Q: Which surface of the target, an SHSP domain-containing protein from unclassified Elusimicrobiota, does this minibinder cover?

Target: MRDNIYNTLDTFLEGRRPQSDTDYAAEWIPEADVAEDKDGFTVYVALPGVKREAIETEIKENILIISGRKALSPEVQKLLVRQEITTGRFYRAFKIGVQVRSSAVRASLKDGVLEVRLPKSEEAKPNKILIS

Starting binder: GLYAEQDRFEASLPPEGREVFQEVRRRMEAFYEEELAAAGPEGRRSIEVYMLNVFQVMQWEILEMLR

Folding the sequences together gives this model.
Amino acid sequence: MRDNIYNTLDTFLEGRRPQSDTDYAAEWIPEADVAEDKDGFTVYVALPGVKREAIETEIKENILIISGRKALSPEVQKLLVRQEITTGRFYRAFKIGVQVRSSAVRASLKDGVLEVRLPKSEEAKPNKILIS
Amino acid sequence: GLYAEQDRFEASLPPEGREVFQEVRRRMEAFYEEELAAAGPEGRRSIEVYMLNVFQVMQWEILEMLR
């Protein structure tokens, strides 16, 4: 299992080459929950005030990446006297422990929460053995 | 800081996990120093945000290995 650890690490350290400004320029990390059932995973990412077109979702080698940009309108920005809500580019990554069916991954945004459903591949699901 | 959370995590691990995390940490620190040298001080926050993401992923991976 140590090889898996180092392979995951290398994916982040080698894949973060300066060819992608979005990964490098991130200013904050959205909070998230991950749930698992026998059929797959669901990731809930808190992105209040972020429009769907400003969110990018990618899965590669069982790593889910949520990235994008949260911006204030110019009208609001010029009126601010105190800002505690973080804005700017965001990045959040998750390693999914089993093989997922990447073609079946779906995402939806509701009430400022991005929900990403990641179904397990058939090889990764528990198998109930029928006794005849 | 960045290192304090890693220090606490490292101290919480049994020897096998600690050995693995120490190697992970060495590689992460080398990457951090290289990126900071290339980007300069104004890139520090973005690099630190990225490294926190990497640490969180590796934290989970090591805990899963030990389960």

A: The binder's second and third helices cover the target's N-terminal helix, including I5, Y6, L9, F12 and L13, the loop that follows, and a strand carrying Y91 and A93. All structures and binding outcomes here are computed, not measured. Each candidate is compared with the parent sequence, the best design so far.

Q: Binder N53 touches target I29 and Y91 and hydrogen-bonds to the backbone of Y91 and A93. Should N53->D be considered a gain-of-binding variant?

A: No, predicted binding falls sharply, and no reliable complex emerges. Aspartate cannot donate hydrogen bonds as the amide does, and probably buries a charge against the strand.

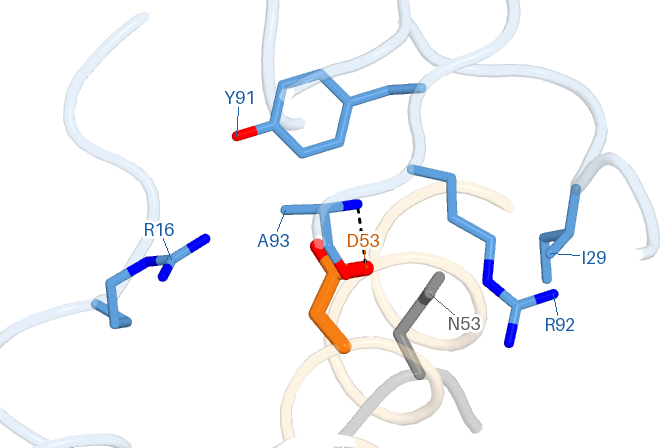
N53->D near target I29, Y91 and A93, with the old side chain gray, the new one orange and target residues blue. Here and below, any dashes link polar atoms that lie close in one sampled model; some don't hold up in repeat predictions, and the text doesn't count them.

Q: Binder Y50 touches target F12 and Y91 and hydrogen-bonds to F12's backbone. How does Y50->F alter recognition?

A: Predicted recognition worsens. The ring keeps both neighbours and adds target L13 and R16, but that apparently cannot replace the hydroxyl's hydrogen bond.

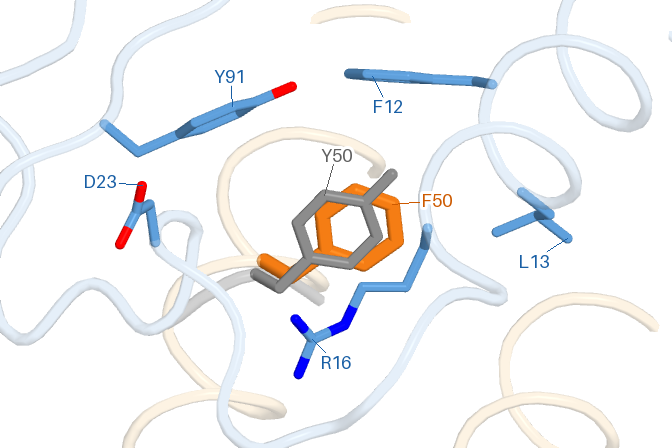
Y50->F beside target F12, L13, R16 and Y91.

Q: Binder E16 only grazes target R2. Claim: E16->L and the parent sequence bind about equally. True or false?

A: False; predicted binding is far worse. Leucine also just grazes R2, while binder Y50 loses its backbone bond. Losing a negative charge near R2 may matter, but the local contacts hardly explain the drop.

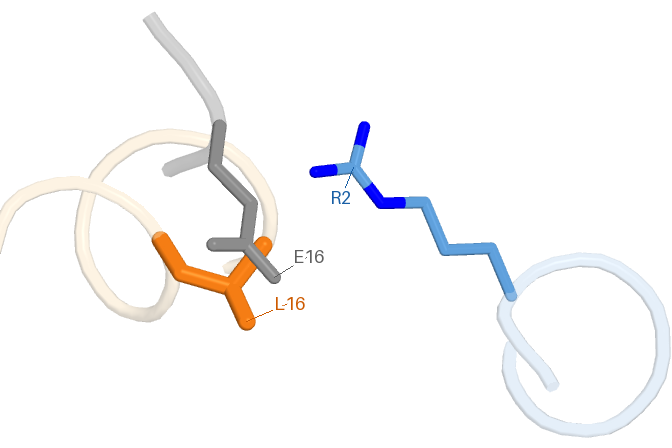
E16->L near target R2.

Q: Binder S46 touches target Y24 and A25 and hydrogen-bonds to the backbone of A25 and A26; binder E64 has no lasting contact. Does S46->Y/E64->Q gain binding?

A: Yes, in the prediction, and it becomes the parent sequence. Y46 rests on target A25, Q64 makes no lasting contact, and binder E34 pairs with target R17. This candidate alone cannot apportion credit between the swaps.

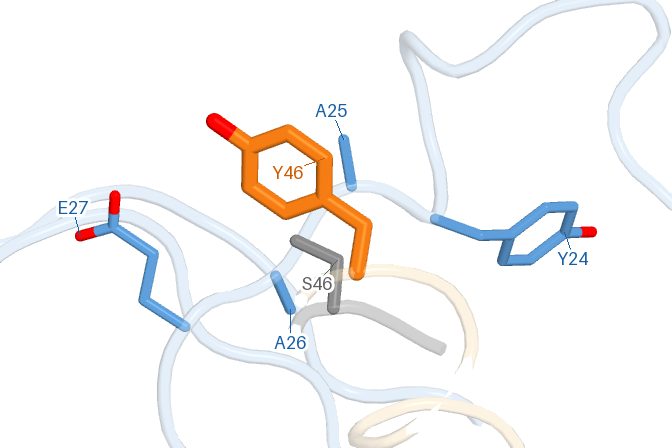
S46->Y beside target Y24, A25, A26 and E27.

Q: Binder I47 now has no stable target contact. How does I47->V alter recognition?

A: Predicted recognition improves, and the swap is kept. Both V47 and binder E35 meet target P18, so the smaller side chain may let that loop settle closer.

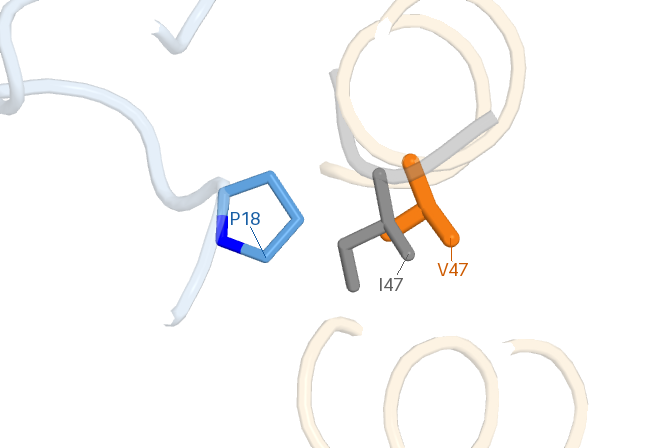
I47->V near target P18.

Q: Binder V49 lies against target A26, E27, W28 and I29. Claim: V49->F leaves binding about equal. True or false?

A: False; predicted binding is much weaker, with no dependable placement of the binder. The ring is probably too bulky for a spot so close to the loop.

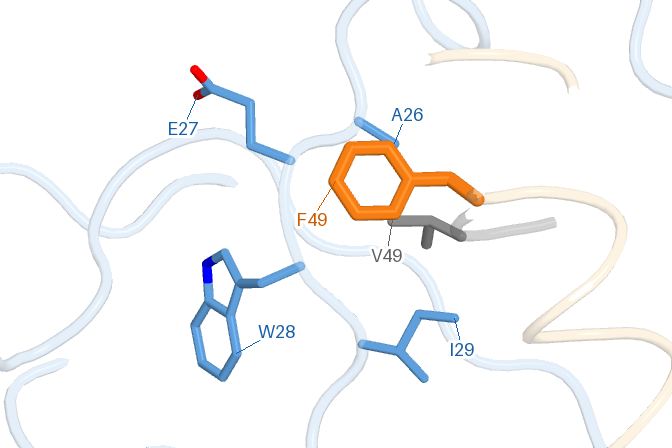
V49->F by target A26, E27, W28 and I29.

Q: Binder R27 touches target Y6 and L9 and forms a salt bridge with D10. Is R27->F a gain-of-binding variant?

A: No, it suffers a large predicted loss, and the pose becomes uncertain. A rigid, uncharged ring likely suits this acidic edge poorly.

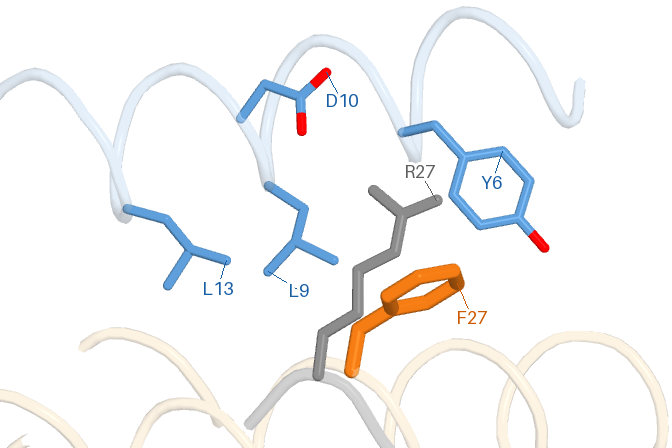
R27->F near target Y6, L9 and D10.

Q: Binder Y46 now spans target S20, A25, A26 and E27. How does Y46->F change recognition?

A: Predicted recognition worsens greatly. Phenylalanine keeps A25 through E27 but loses S20. The hydroxyl seems important against this polar loop, although no specific hydrogen bond accounts for it.

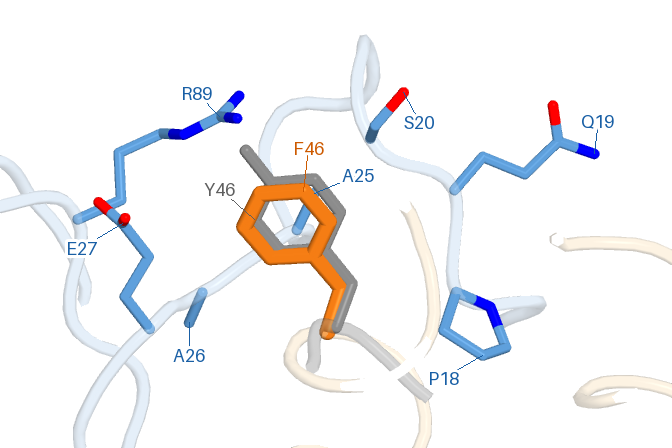
Y46->F beside target S20, A25, A26 and E27.

Q: Binder Q56 only brushes target I29 and R92. Claim: Q56->R binds about as well as the parent sequence. True or false?

A: False; it is predicted to bind better and is carried forward. R56 lies against target R92 despite their like charges. Binder W60 also reaches target V34, and binder R67 pairs with target E36. Arginines can stack, and these added contacts may outweigh the repulsion.

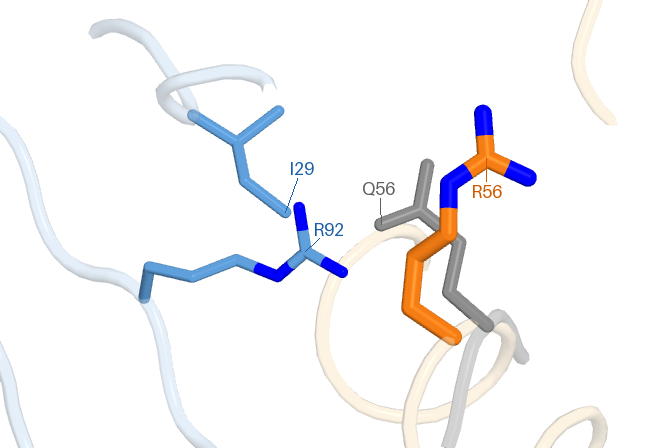
Q56->R near target I29 and R92.

Q: Binder E23 leans on target Y6. Should E23->W count as a gain of binding?

A: No, the predicted effect is about neutral, so E23 stays. Tryptophan also meets Y6, but binder V20 loses its contact there, perhaps cancelling any benefit.

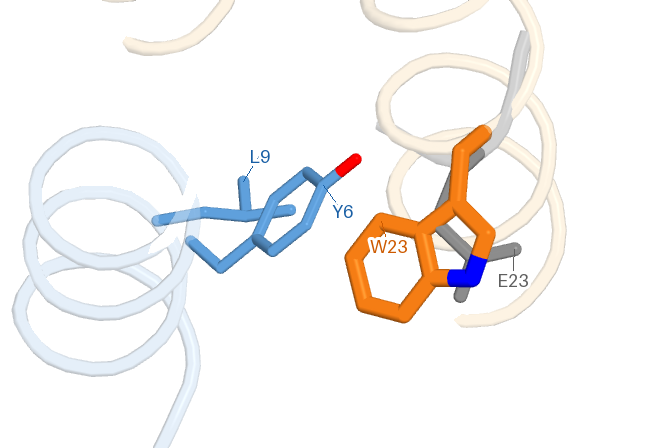
E23->W beside target Y6 and L9.

Q: Binder V20 touches target R2, I5 and Y6, and binder W60 touches target V34. How does V20->Y/W60->E alter recognition?

A: Predicted recognition becomes far worse. Y20 keeps those neighbours and hydrogen-bonds to R2, but E60 has no lasting contact, and binder E19 loses its salt bridge to R2. Either swap could be responsible.

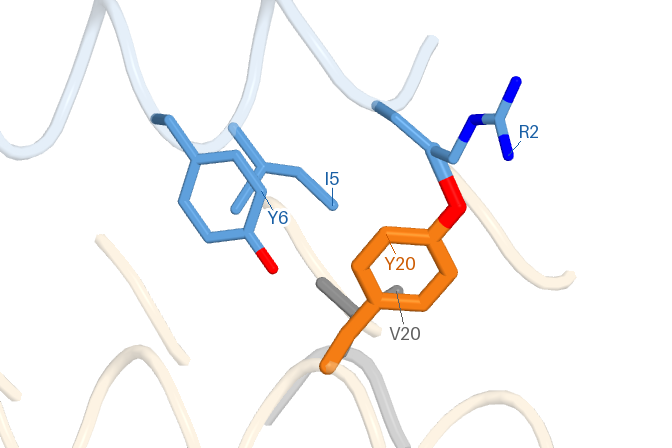
V20->Y beside target R2, I5 and Y6.

Q: Binder N53 still touches target I29 and bonds to the backbone of Y91 and A93. Claim: N53->S leaves binding about equal. True or false?

A: False; predicted binding drops steeply. Serine retains only contact with Y91, without the backbone bonds. It is probably too short, so avoiding a charge here is not enough.

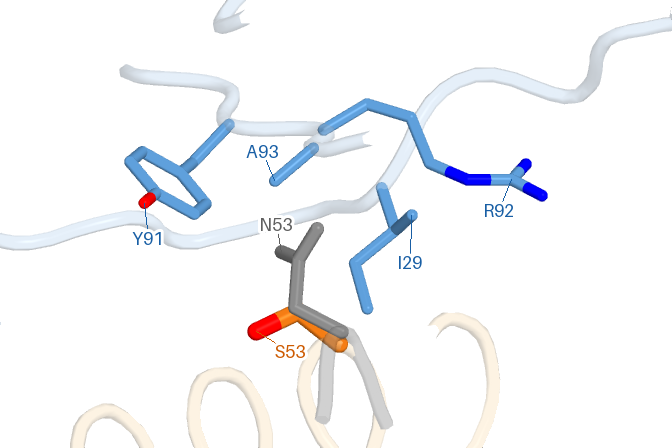
N53->S near target I29, Y91 and A93.

Q: Binder Y46 covers target S20 and A25 through E27. Does restoring serine, Y46->S, gain binding?

A: No, the predicted loss is large. Serine touches A25 and bonds to A26's backbone but no longer reaches S20 or E27. Since Q64 remains, this suggests tyrosine contributed to the earlier paired gain.

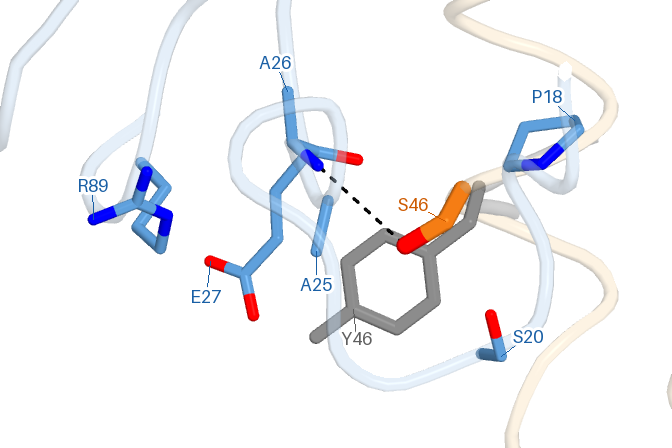
Y46->S beside target S20, A25, A26 and E27.

Q: How does Y46->P, replacing the same tyrosine on that target loop, affect recognition?

A: Predicted recognition worsens, though less than with phenylalanine or serine. Proline touches only A25, and new binder contacts with target Q19 may partly compensate. None of these replacements matches tyrosine's reach.

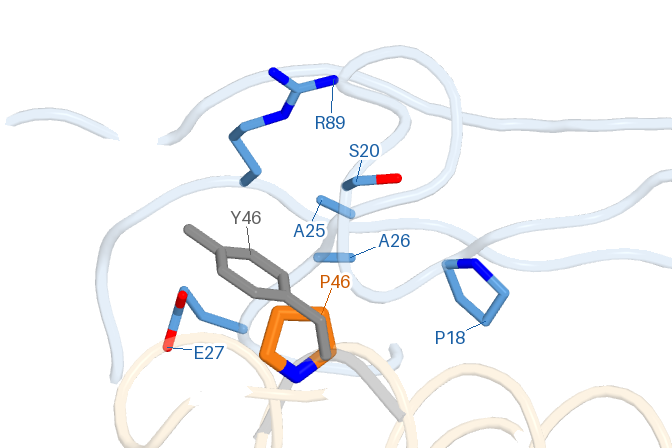
Y46->P beside target S20, A25, A26 and E27.

Q: Binder R27 touches target L9 and pairs with D10, while binder N53 bonds to the backbone of target Y91 and A93. Claim: R27->W/N53->E binds about like the parent sequence. True or false?

A: False; predicted binding is far poorer, with no trustworthy pose. The swaps cannot be separated, though each echoes an earlier loss: a ring at 27 and an acid at 53.

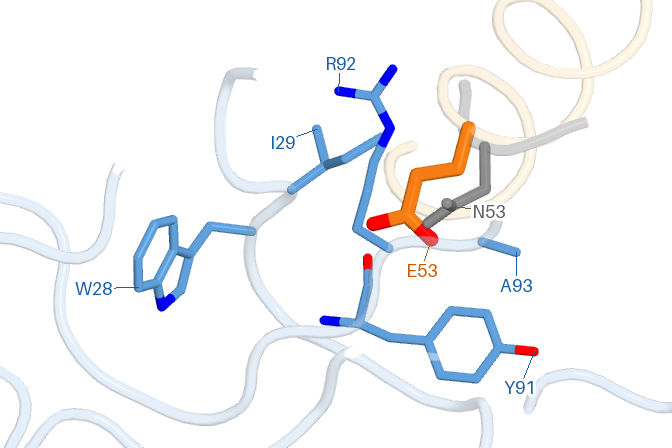
N53->E, laid onto the earlier design's pose, near target I29, Y91 and A93.

Q: Is R27->K, replacing the binder arginine that meets target L9 and D10, a gain-of-binding variant?

A: No, predicted binding is about unchanged, and arginine stays. Lysine keeps L9 but lacks the salt bridge. A long, flexible, positive side chain may therefore matter more than that particular pairing.

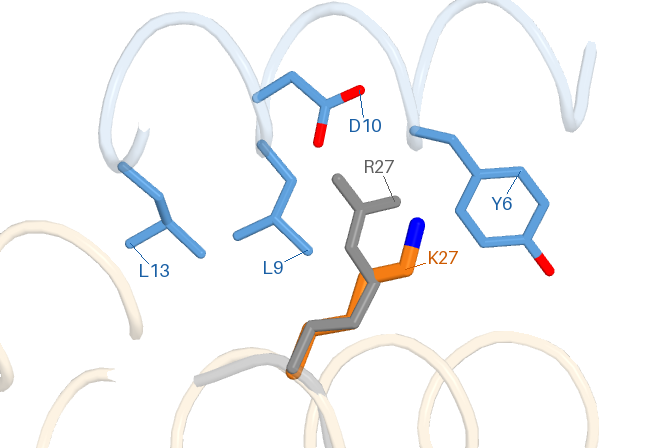
R27->K near target L9 and D10.

Q: Binder F31 contacts target L13, R16 and P18. How does F31->V alter recognition?

A: Predicted recognition worsens. Valine reaches only L13, and binder E35 also loses target P18. The larger ring probably bridges the target's helix and loop.

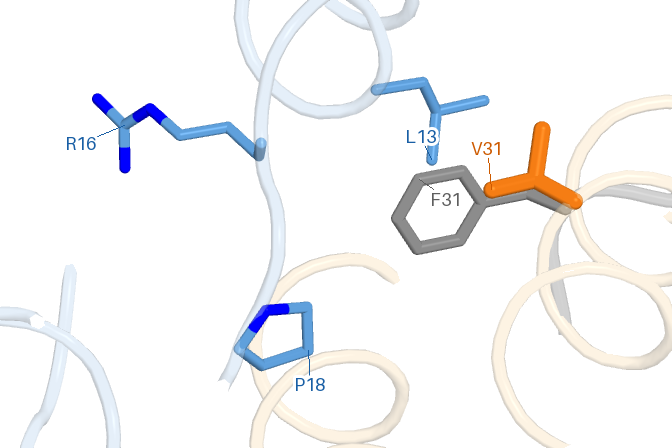
F31->V beside target L13, R16 and P18.

Q: Binder V54 sits against target F12 and L13. Claim: V54->W leaves binding about equal. True or false?

A: False; it is predicted to bind far worse. Tryptophan keeps only F12, and binder V24 loses target Y6 and L9. Its bulk likely shifts the target helix out of its snug fit.

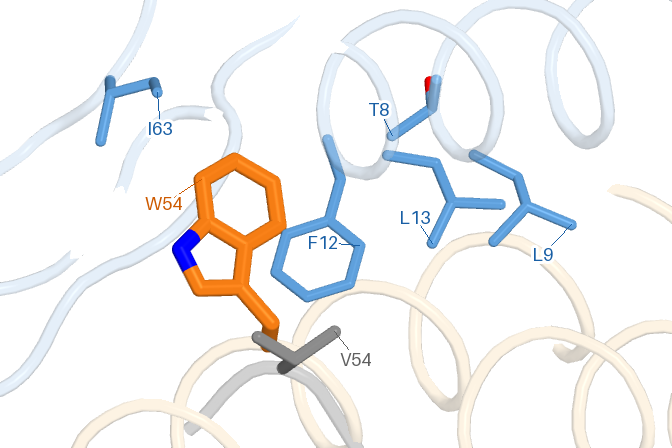
V54->W near target L9, F12 and L13.

Q: Binder M58 rests on target I5 and L9. Should M58->Q be considered a gain of binding?

A: No, predicted binding falls heavily. Glutamine touches L9 and hydrogen-bonds to I5's backbone, but a polar amide is probably a poor substitute for methionine on this hydrophobic face.

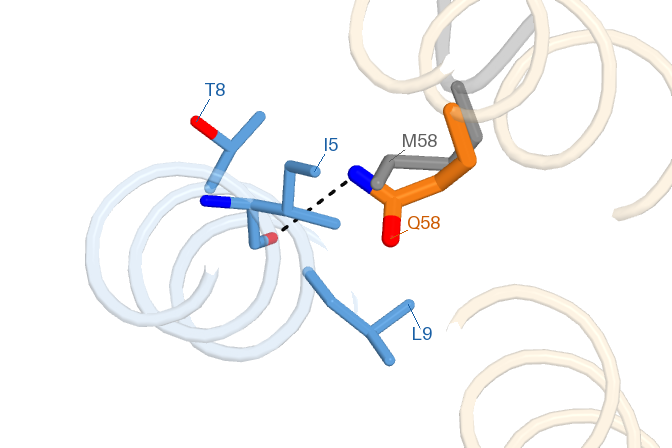
M58->Q beside target I5, T8 and L9.

Q: Which design is best overall?

A: The one carrying S46->Y/I47->V/Q56->R/E64->Q, which is predicted to bind far better than the start.

Final binder: GLYAEQDRFEASLPPEGREVFQEVRRRMEAFYEEELAAAGPEGRRYVEVYMLNVFRVMQWEILQMLR

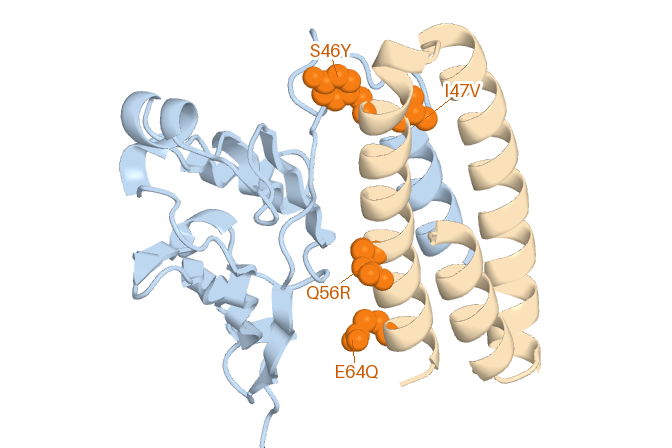
The final complex, with the target pale blue, the binder pale orange and side chains that differ from the start as orange spheres.

Q: What does this target want from a binder?

A: Along the target's helix, the predictions favor fitted hydrophobic side chains: binder F31 on target L13, a compact V54 on F12 and L13, and M58 on I5 and L9. Binder position 27, beside target D10, prefers arginine or lysine.

Against the target's loop, they favor tyrosine at binder 46 and 50, hydroxyls included, and small valines at 47 and 49. On the strands, they favor the binder's N53 amide bonding to the backbone of target Y91 and A93, and arginine at binder 56, despite target R92 nearby.

They argue against extra bulk at binder 49 or 54, a ring at 27, a small residue at 31, an acid or serine at 53, glutamine at 58, and leucine in place of the binder's peripheral E16.